The target was a tRNA (guanine-N1)-methyltransferase from Rhodococcus, an enzyme that methylates a guanine in transfer RNA. The site lay mainly on its β-strands and neighboring loops, and the binder was a nanobody (VHH).

Target sequence: MDIPPLHEDLPTVRAWVQESTVWTARRGGRLVGAVRGTADGTAWQIGRLMVAPDLAGNGLGRRLLQHVEQNAPEHTTSFELFTGSKSVRNIRLYTRAGYSQLPPDPSHIPGVVYLSKPNAINSD

Starting nanobody: QLQLVESGGGLVQAGGSMRLSCAASGTVRYLTVGWHRQAPGKQRELVAKIHYEYTNYDDSVKGRFTISRDNTKNTVYLQMNSLKVEDTAVYYCAAILQYEPPEEYWGQGTQVTVSS

Residues are numbered sequentially along each chain, not by an antibody scheme. All structures and effects on binding were computed by a model, and none was measured in an experiment. Each mutant carried a single swap in the nanobody and was compared with the running best, initially the starting design.

## Mutant 1: p.Arg29Ser

Arg29 in CDR1, which formed salt bridges with target Asp40 and Glu80, was replaced by serine. The swap was predicted to weaken binding. The model could not place the mutant reliably, but a short, neutral side chain probably could not replace the charge pairing with these acids.

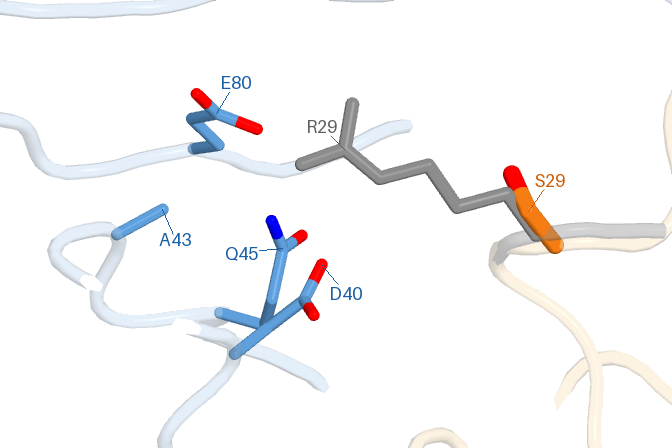
The p.Arg29Ser mutant laid onto the earlier pose, with the old side chain in gray, the new one in orange, and target Asp40, Ala43, Gln45 and Glu80 in blue. In every panel, a dashed line is a polar contact in that particular model; the description keeps to bonds found in a majority of the models.

## Mutant 2: p.Leu97Pro

Proline replaced Leu97, a CDR3 residue that rested against target Phe82 and Val112. This mutant underperformed in silico. Its binding geometry was uncertain. Proline offers less hydrophobic reach and restricts the backbone, so either lost packing or a distorted loop could have been responsible.

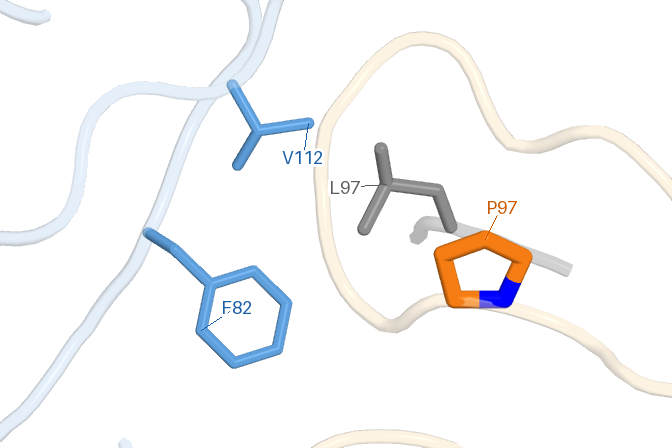
The p.Leu97Pro swap beside target Phe82 and Val112.

## Mutant 3: p.Tyr52Asn

Tyr52 in CDR2 lay against target Thr38, Asp40 and Gln45 and hydrogen-bonded to Gln45. Changing it to asparagine left predicted binding about the same, and tyrosine was retained. Asn52 still touched Thr38 and Asp40, kept the hydrogen bond, and added one to the backbone of target Ala39. These polar contacts may have compensated for the missing ring.

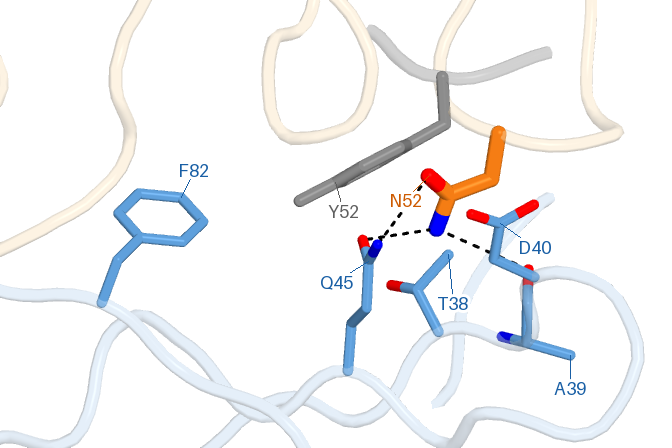
The p.Tyr52Asn swap with target Thr38, Ala39, Asp40, Gln45 and Phe82.

## Mutant 4: p.Tyr30Ser

Serine took the place of CDR1 Tyr30, which packed against target Gln45, Phe82 and Tyr114. By the model, the mutant was less likely to bind. No dependable pose emerged, although serine was presumably too small to cover this largely aromatic patch.

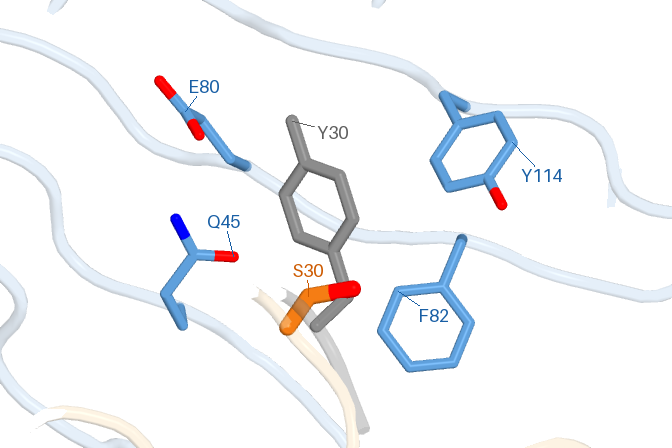
The p.Tyr30Ser mutant overlaid on the earlier pose, near target Gln45, Glu80, Phe82 and Tyr114.

## Mutant 5: p.His51Asn

His51 in CDR2, which only grazed target Arg36, became asparagine. The mutant performed about as well as the running best in silico and was not carried forward. Its placement was uncertain, but the result suggested that histidine contributed little in this background.

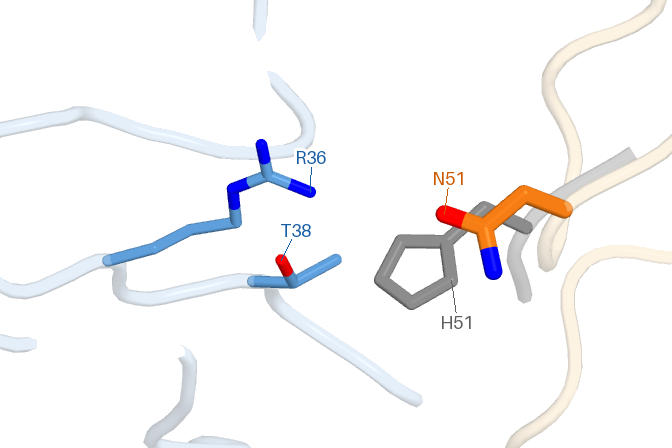
The p.His51Asn swap near target Arg36 and Thr38.

## Mutant 6: p.Arg29Glu

This swap reversed the charge of Arg29, the nanobody's salt-bridge partner for target Asp40 and Glu80. Binding was predicted to weaken. The model settled on no reliable complex, but a carboxylate would be expected to lose both bridges and face repulsion. Together with the serine result, this pointed to a need for positive charge here.

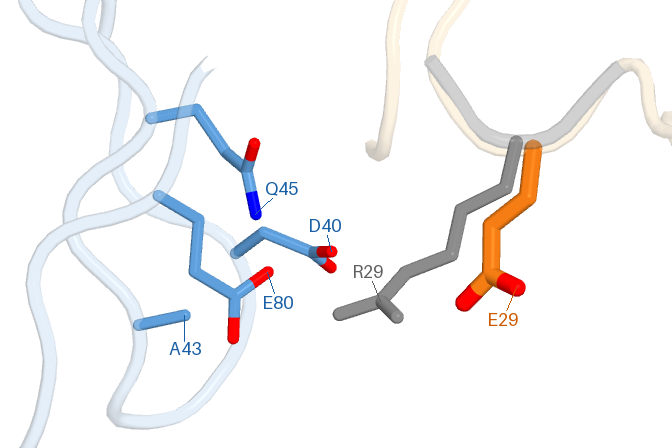
The p.Arg29Glu mutant superimposed on the earlier pose, with target Asp40, Ala43, Gln45 and Glu80.

## Mutant 7: p.Gln98Ile

Isoleucine replaced CDR3 Gln98, which made only glancing contact with target Arg36, Arg48 and Phe82. The mutant underperformed the running best in silico. It could not be positioned with confidence, and the faint original contacts did not explain the loss. A branched, nonpolar side chain may have been a poor neighbor for the arginines.

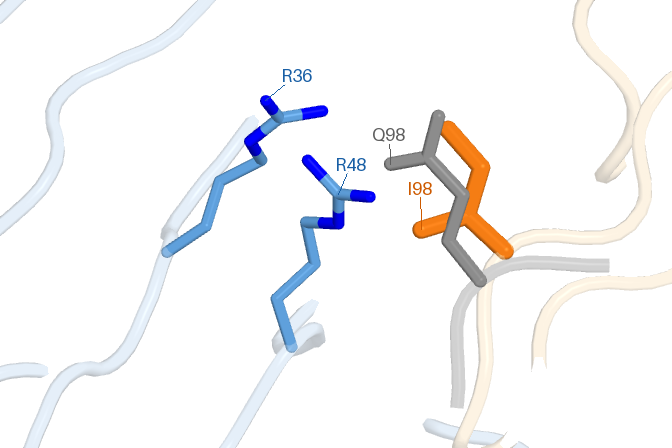
The p.Gln98Ile swap alongside target Arg36 and Arg48.

## Mutant 8: p.Tyr99Val

Tyr99 in CDR3, which lay across target Phe82, Thr83, Gly84 and Val112, was changed to valine. The swap was predicted to strengthen binding, and the mutant became the running best. Val99 touched only Phe82 and Thr83, and nanobody Leu97 lost its contact with target Val112. The gain therefore did not come from added contacts; a compact aliphatic group may simply have fitted more easily than an aromatic ring.

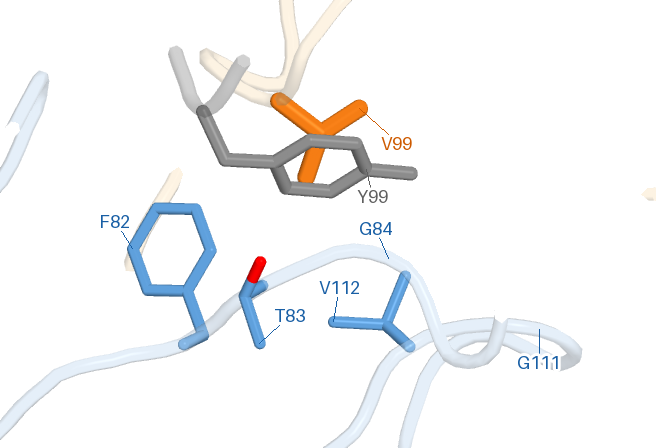
The p.Tyr99Val swap with target Phe82, Thr83, Gly84, Gly111 and Val112.

## Mutant 9: p.Thr32Val

Valine replaced CDR1 Thr32, which had no stable contact with the target. This mutant outperformed the running best in silico and took its place. Val32 packed against target Trp16 and Val17. Elsewhere, nanobody Ile96 gained contact with target Trp16, and nanobody Gln98 with target Arg48. Exchanging a hydroxyl for a methyl group preserves size, so the benefit probably came from presenting a nonpolar surface to a hydrophobic patch.

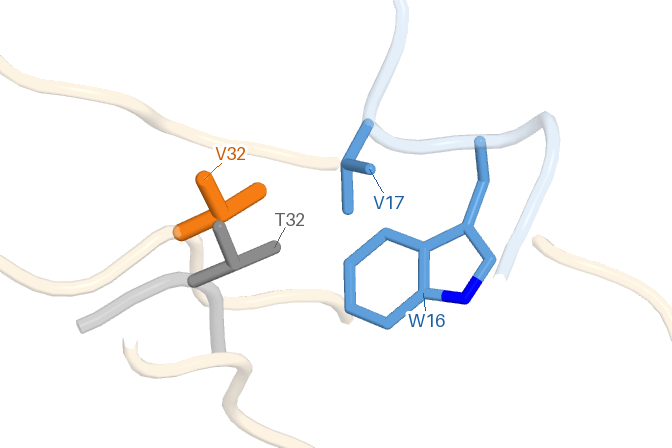
The p.Thr32Val swap next to target Trp16 and Val17.

## Mutant 10: p.Val99Leu

Val99, in contact with target Phe82 and Thr83, was lengthened to leucine. The model rated the mutant more likely to bind, making it the running best. Leu99 kept both contacts and also reached target Val112. Nanobody Glu100 gained a hydrogen bond to target Thr83 while losing a salt bridge to target Arg48. Leucine appeared to supply useful reach without aromatic bulk.

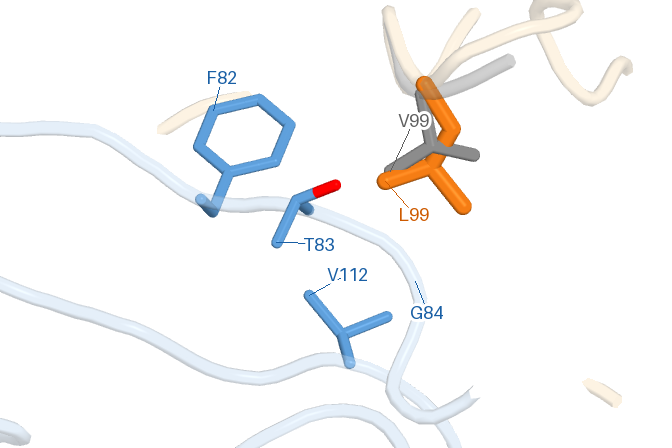
The p.Val99Leu swap beside target Phe82, Thr83, Gly84 and Val112.

## Mutant 11: p.His51Arg

His51, which now brushed target Ser20 and Thr38, was exchanged for arginine. Weaker binding was predicted. Arg51 made only marginal contact with those residues and target Glu19, and formed no salt bridge. The contacts offered no clear explanation, although an unpaired charge near the interface may have been costly.

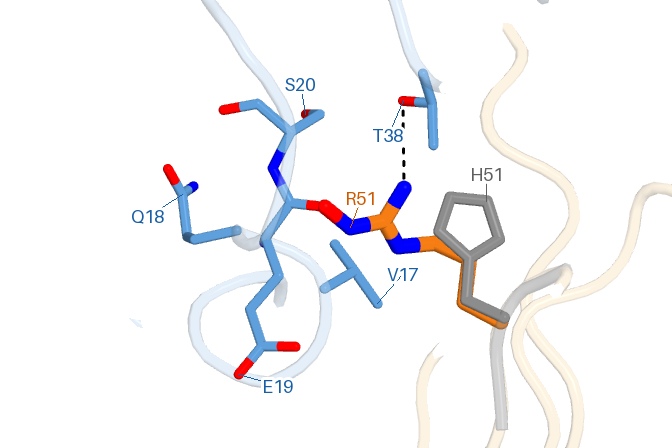
The p.His51Arg swap with target Val17, Gln18, Glu19, Ser20 and Thr38.

## Mutant 12: p.Tyr30Leu

Leucine was substituted for Tyr30, which sat against target Gln45, Phe82 and Tyr114. In silico, the mutant underperformed by a wide margin. Leu30 kept the aromatic partners but lost Gln45, and nanobody Tyr54 lost its packing against target Thr38. Since serine had also fared poorly, the position seemed to need tyrosine's long, flat shape, and perhaps its hydroxyl, beyond simple hydrophobicity.

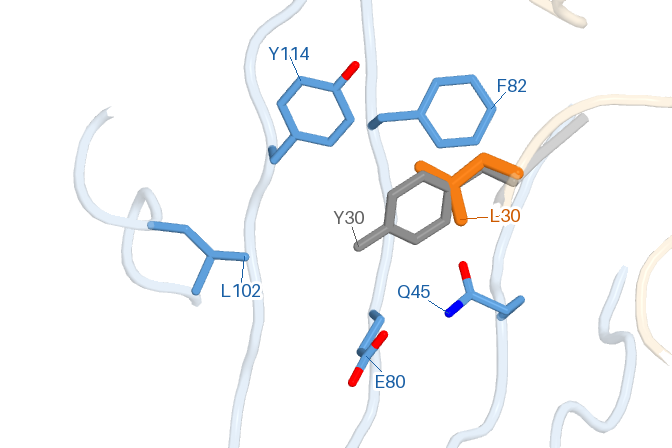
The p.Tyr30Leu swap among target Gln45, Glu80, Phe82, Leu102 and Tyr114.

## Mutant 13: p.Val33Trp

Val33 in CDR1, at the fringe of target Trp16, was enlarged to tryptophan. The result was less likely to bind, according to the model. Trp33 still only skimmed Trp16. Contact with target Ile109 passed from nanobody Leu2 to Leu31, and nanobody Glu100 traded its hydrogen bond with target Thr83 for a salt bridge with target Arg48. The extra bulk probably shifted the loops without adding packing of its own.

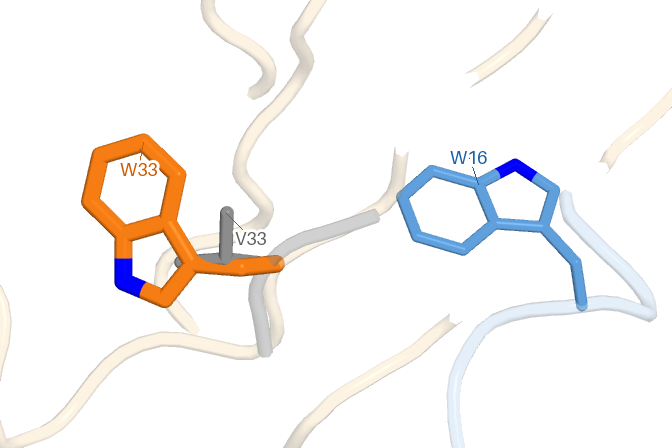
The p.Val33Trp swap near target Trp16.

## Mutant 14: p.Pro102Leu

Pro102 in CDR3, which leaned on target Arg48, became leucine. Predicted binding was essentially unchanged, so proline stayed. Leu102 maintained the contact, and nanobody Glu100 gained one with target Met50. Either aliphatic side chain apparently served for packing against the arginine.

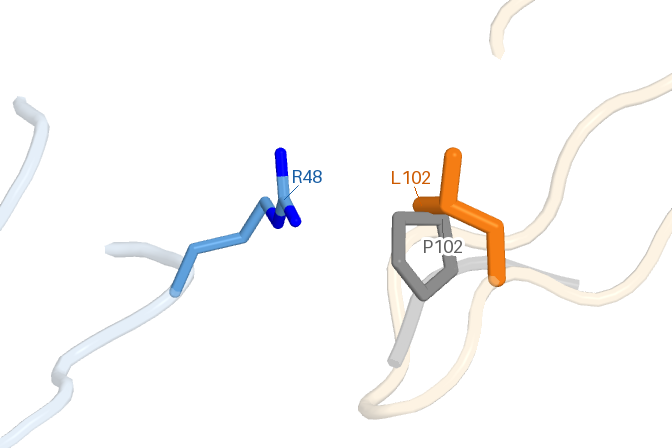
The p.Pro102Leu swap beside target Arg48.

## Mutant 15: p.Tyr52Arg

Arginine replaced Tyr52, which contacted target Thr38 and Asp40 and both packed against and hydrogen-bonded to target Gln45. The swap was predicted to weaken binding sharply. Arg52 nevertheless kept these interactions and added salt bridges to target Asp40 and Glu80, so the contacts did not account for the result. One possibility is that it competed with nanobody Arg29 for the same acids, crowding positive charges together.

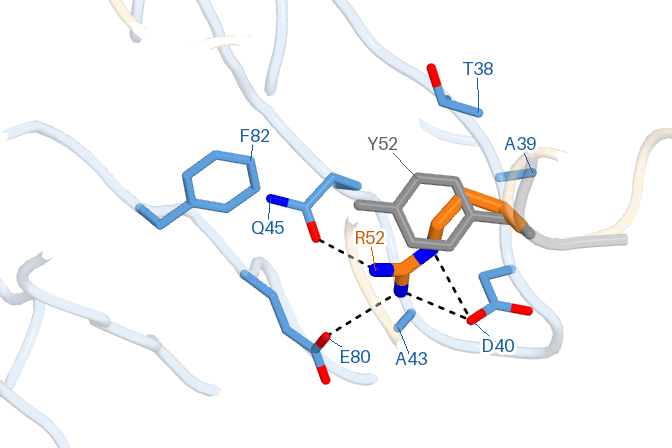
The p.Tyr52Arg swap with target residues including Thr38, Asp40, Gln45 and Glu80.

## Mutant 16: p.Pro102Tyr

Pro102, still resting on target Arg48, was changed to tyrosine. This mutant underperformed in silico. Tyr102 found no lasting contact, nanobody Leu99 lost target Val112, and nanobody Glu100 gave up its hydrogen bond to target Thr83 for a salt bridge to Arg48. Unlike leucine, the large ring may have been unable to settle here without disturbing CDR3.

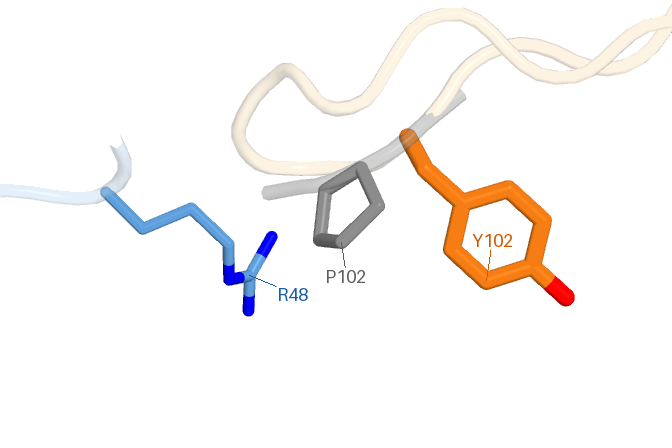
The p.Pro102Tyr swap shown with target Arg48.

## Mutant 17: p.Gly34Leu

Leucine was introduced at CDR1 Gly34, which scarcely reached target Trp16. Binding was predicted to strengthen, and this mutant became the running best. Leu34 itself made no steady contact with the target. However, nanobody His51 gained a hydrogen bond to target Glu19, nanobody Tyr54 gained one to the backbone of target Ala39, and nanobody Asn56 packed against Trp16. The effect was probably indirect, with leucine filling space in the nanobody and repositioning CDR2.

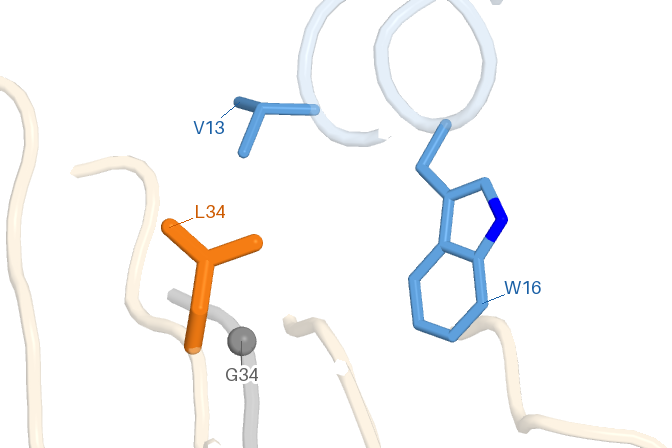
The p.Gly34Leu swap with target Val13 and Trp16.

## Mutant 18: p.Leu99Phe

Phenylalanine replaced Leu99, which touched target Phe82, Thr83 and Val112. By the model, binding became less likely. Phe99 kept these contacts, reached target Gly84 and made a backbone hydrogen bond to target Arg48. Meanwhile, nanobody Leu97 lost target Ile109, and nanobody Glu100 exchanged its hydrogen bond to Thr83 for a salt bridge to Arg48. As with tyrosine, the ring touched more of the target but seemed to suit the loop less well.

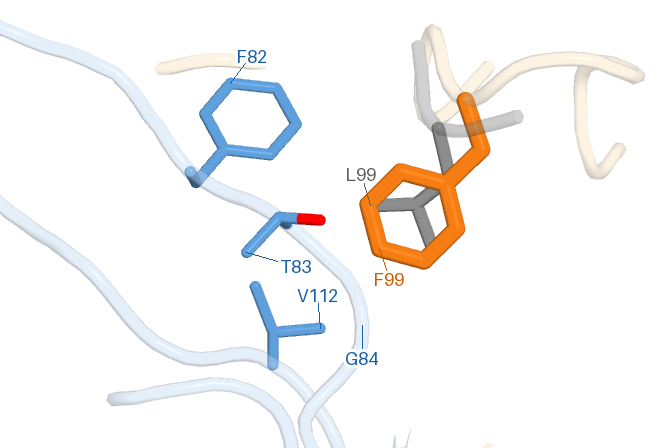
The p.Leu99Phe swap alongside target Phe82, Thr83, Gly84 and Val112.

## The best design

Mutant 17 was the best overall and far outperformed the starting nanobody in silico, with a confidently modelled interface. It carried p.Thr32Val, p.Gly34Leu and p.Tyr99Leu, the last reached by way of valine.

Final nanobody: QLQLVESGGGLVQAGGSMRLSCAASGTVRYLVVLWHRQAPGKQRELVAKIHYEYTNYDDSVKGRFTISRDNTKNTVYLQMNSLKVEDTAVYYCAAILQLEPPEEYWGQGTQVTVSS

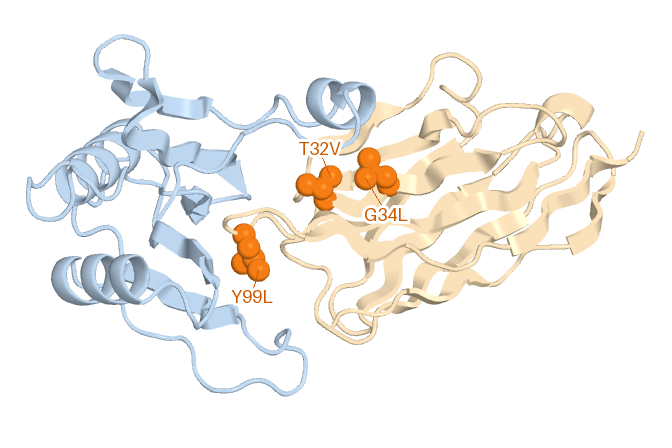
The final complex, with the target in pale blue, the nanobody in pale orange and the side chains that differ from the start as orange spheres.

## What the predictions favored

In CDR1, the predictions favored a positive Arg29 facing target Asp40 and Glu80, an aromatic Tyr30 across target Gln45, Phe82 and Tyr114, and a small, nonpolar Val32 against target Trp16 and Val17. Leucine was preferred to glycine at nanobody position 34, probably as internal support. In CDR2, position 52 accepted tyrosine or asparagine, both neutral and able to hydrogen-bond to target Gln45.

In CDR3, they favored leucines at positions 97 and 99 around target Phe82, with a polar glutamine at 98 and proline or leucine at 102 beside target Arg48.

The nanobody changes to avoid, by the model, were removing or reversing the charge at 29, shrinking Tyr30, and placing proline at 97, isoleucine at 98, arginine at 51 or 52, or aromatic bulk at 33, 99 or 102. Extra contacts alone were a poor guide to predicted binding, which appeared to depend on each side chain suiting both its patch of the target and its neighbors in the nanobody.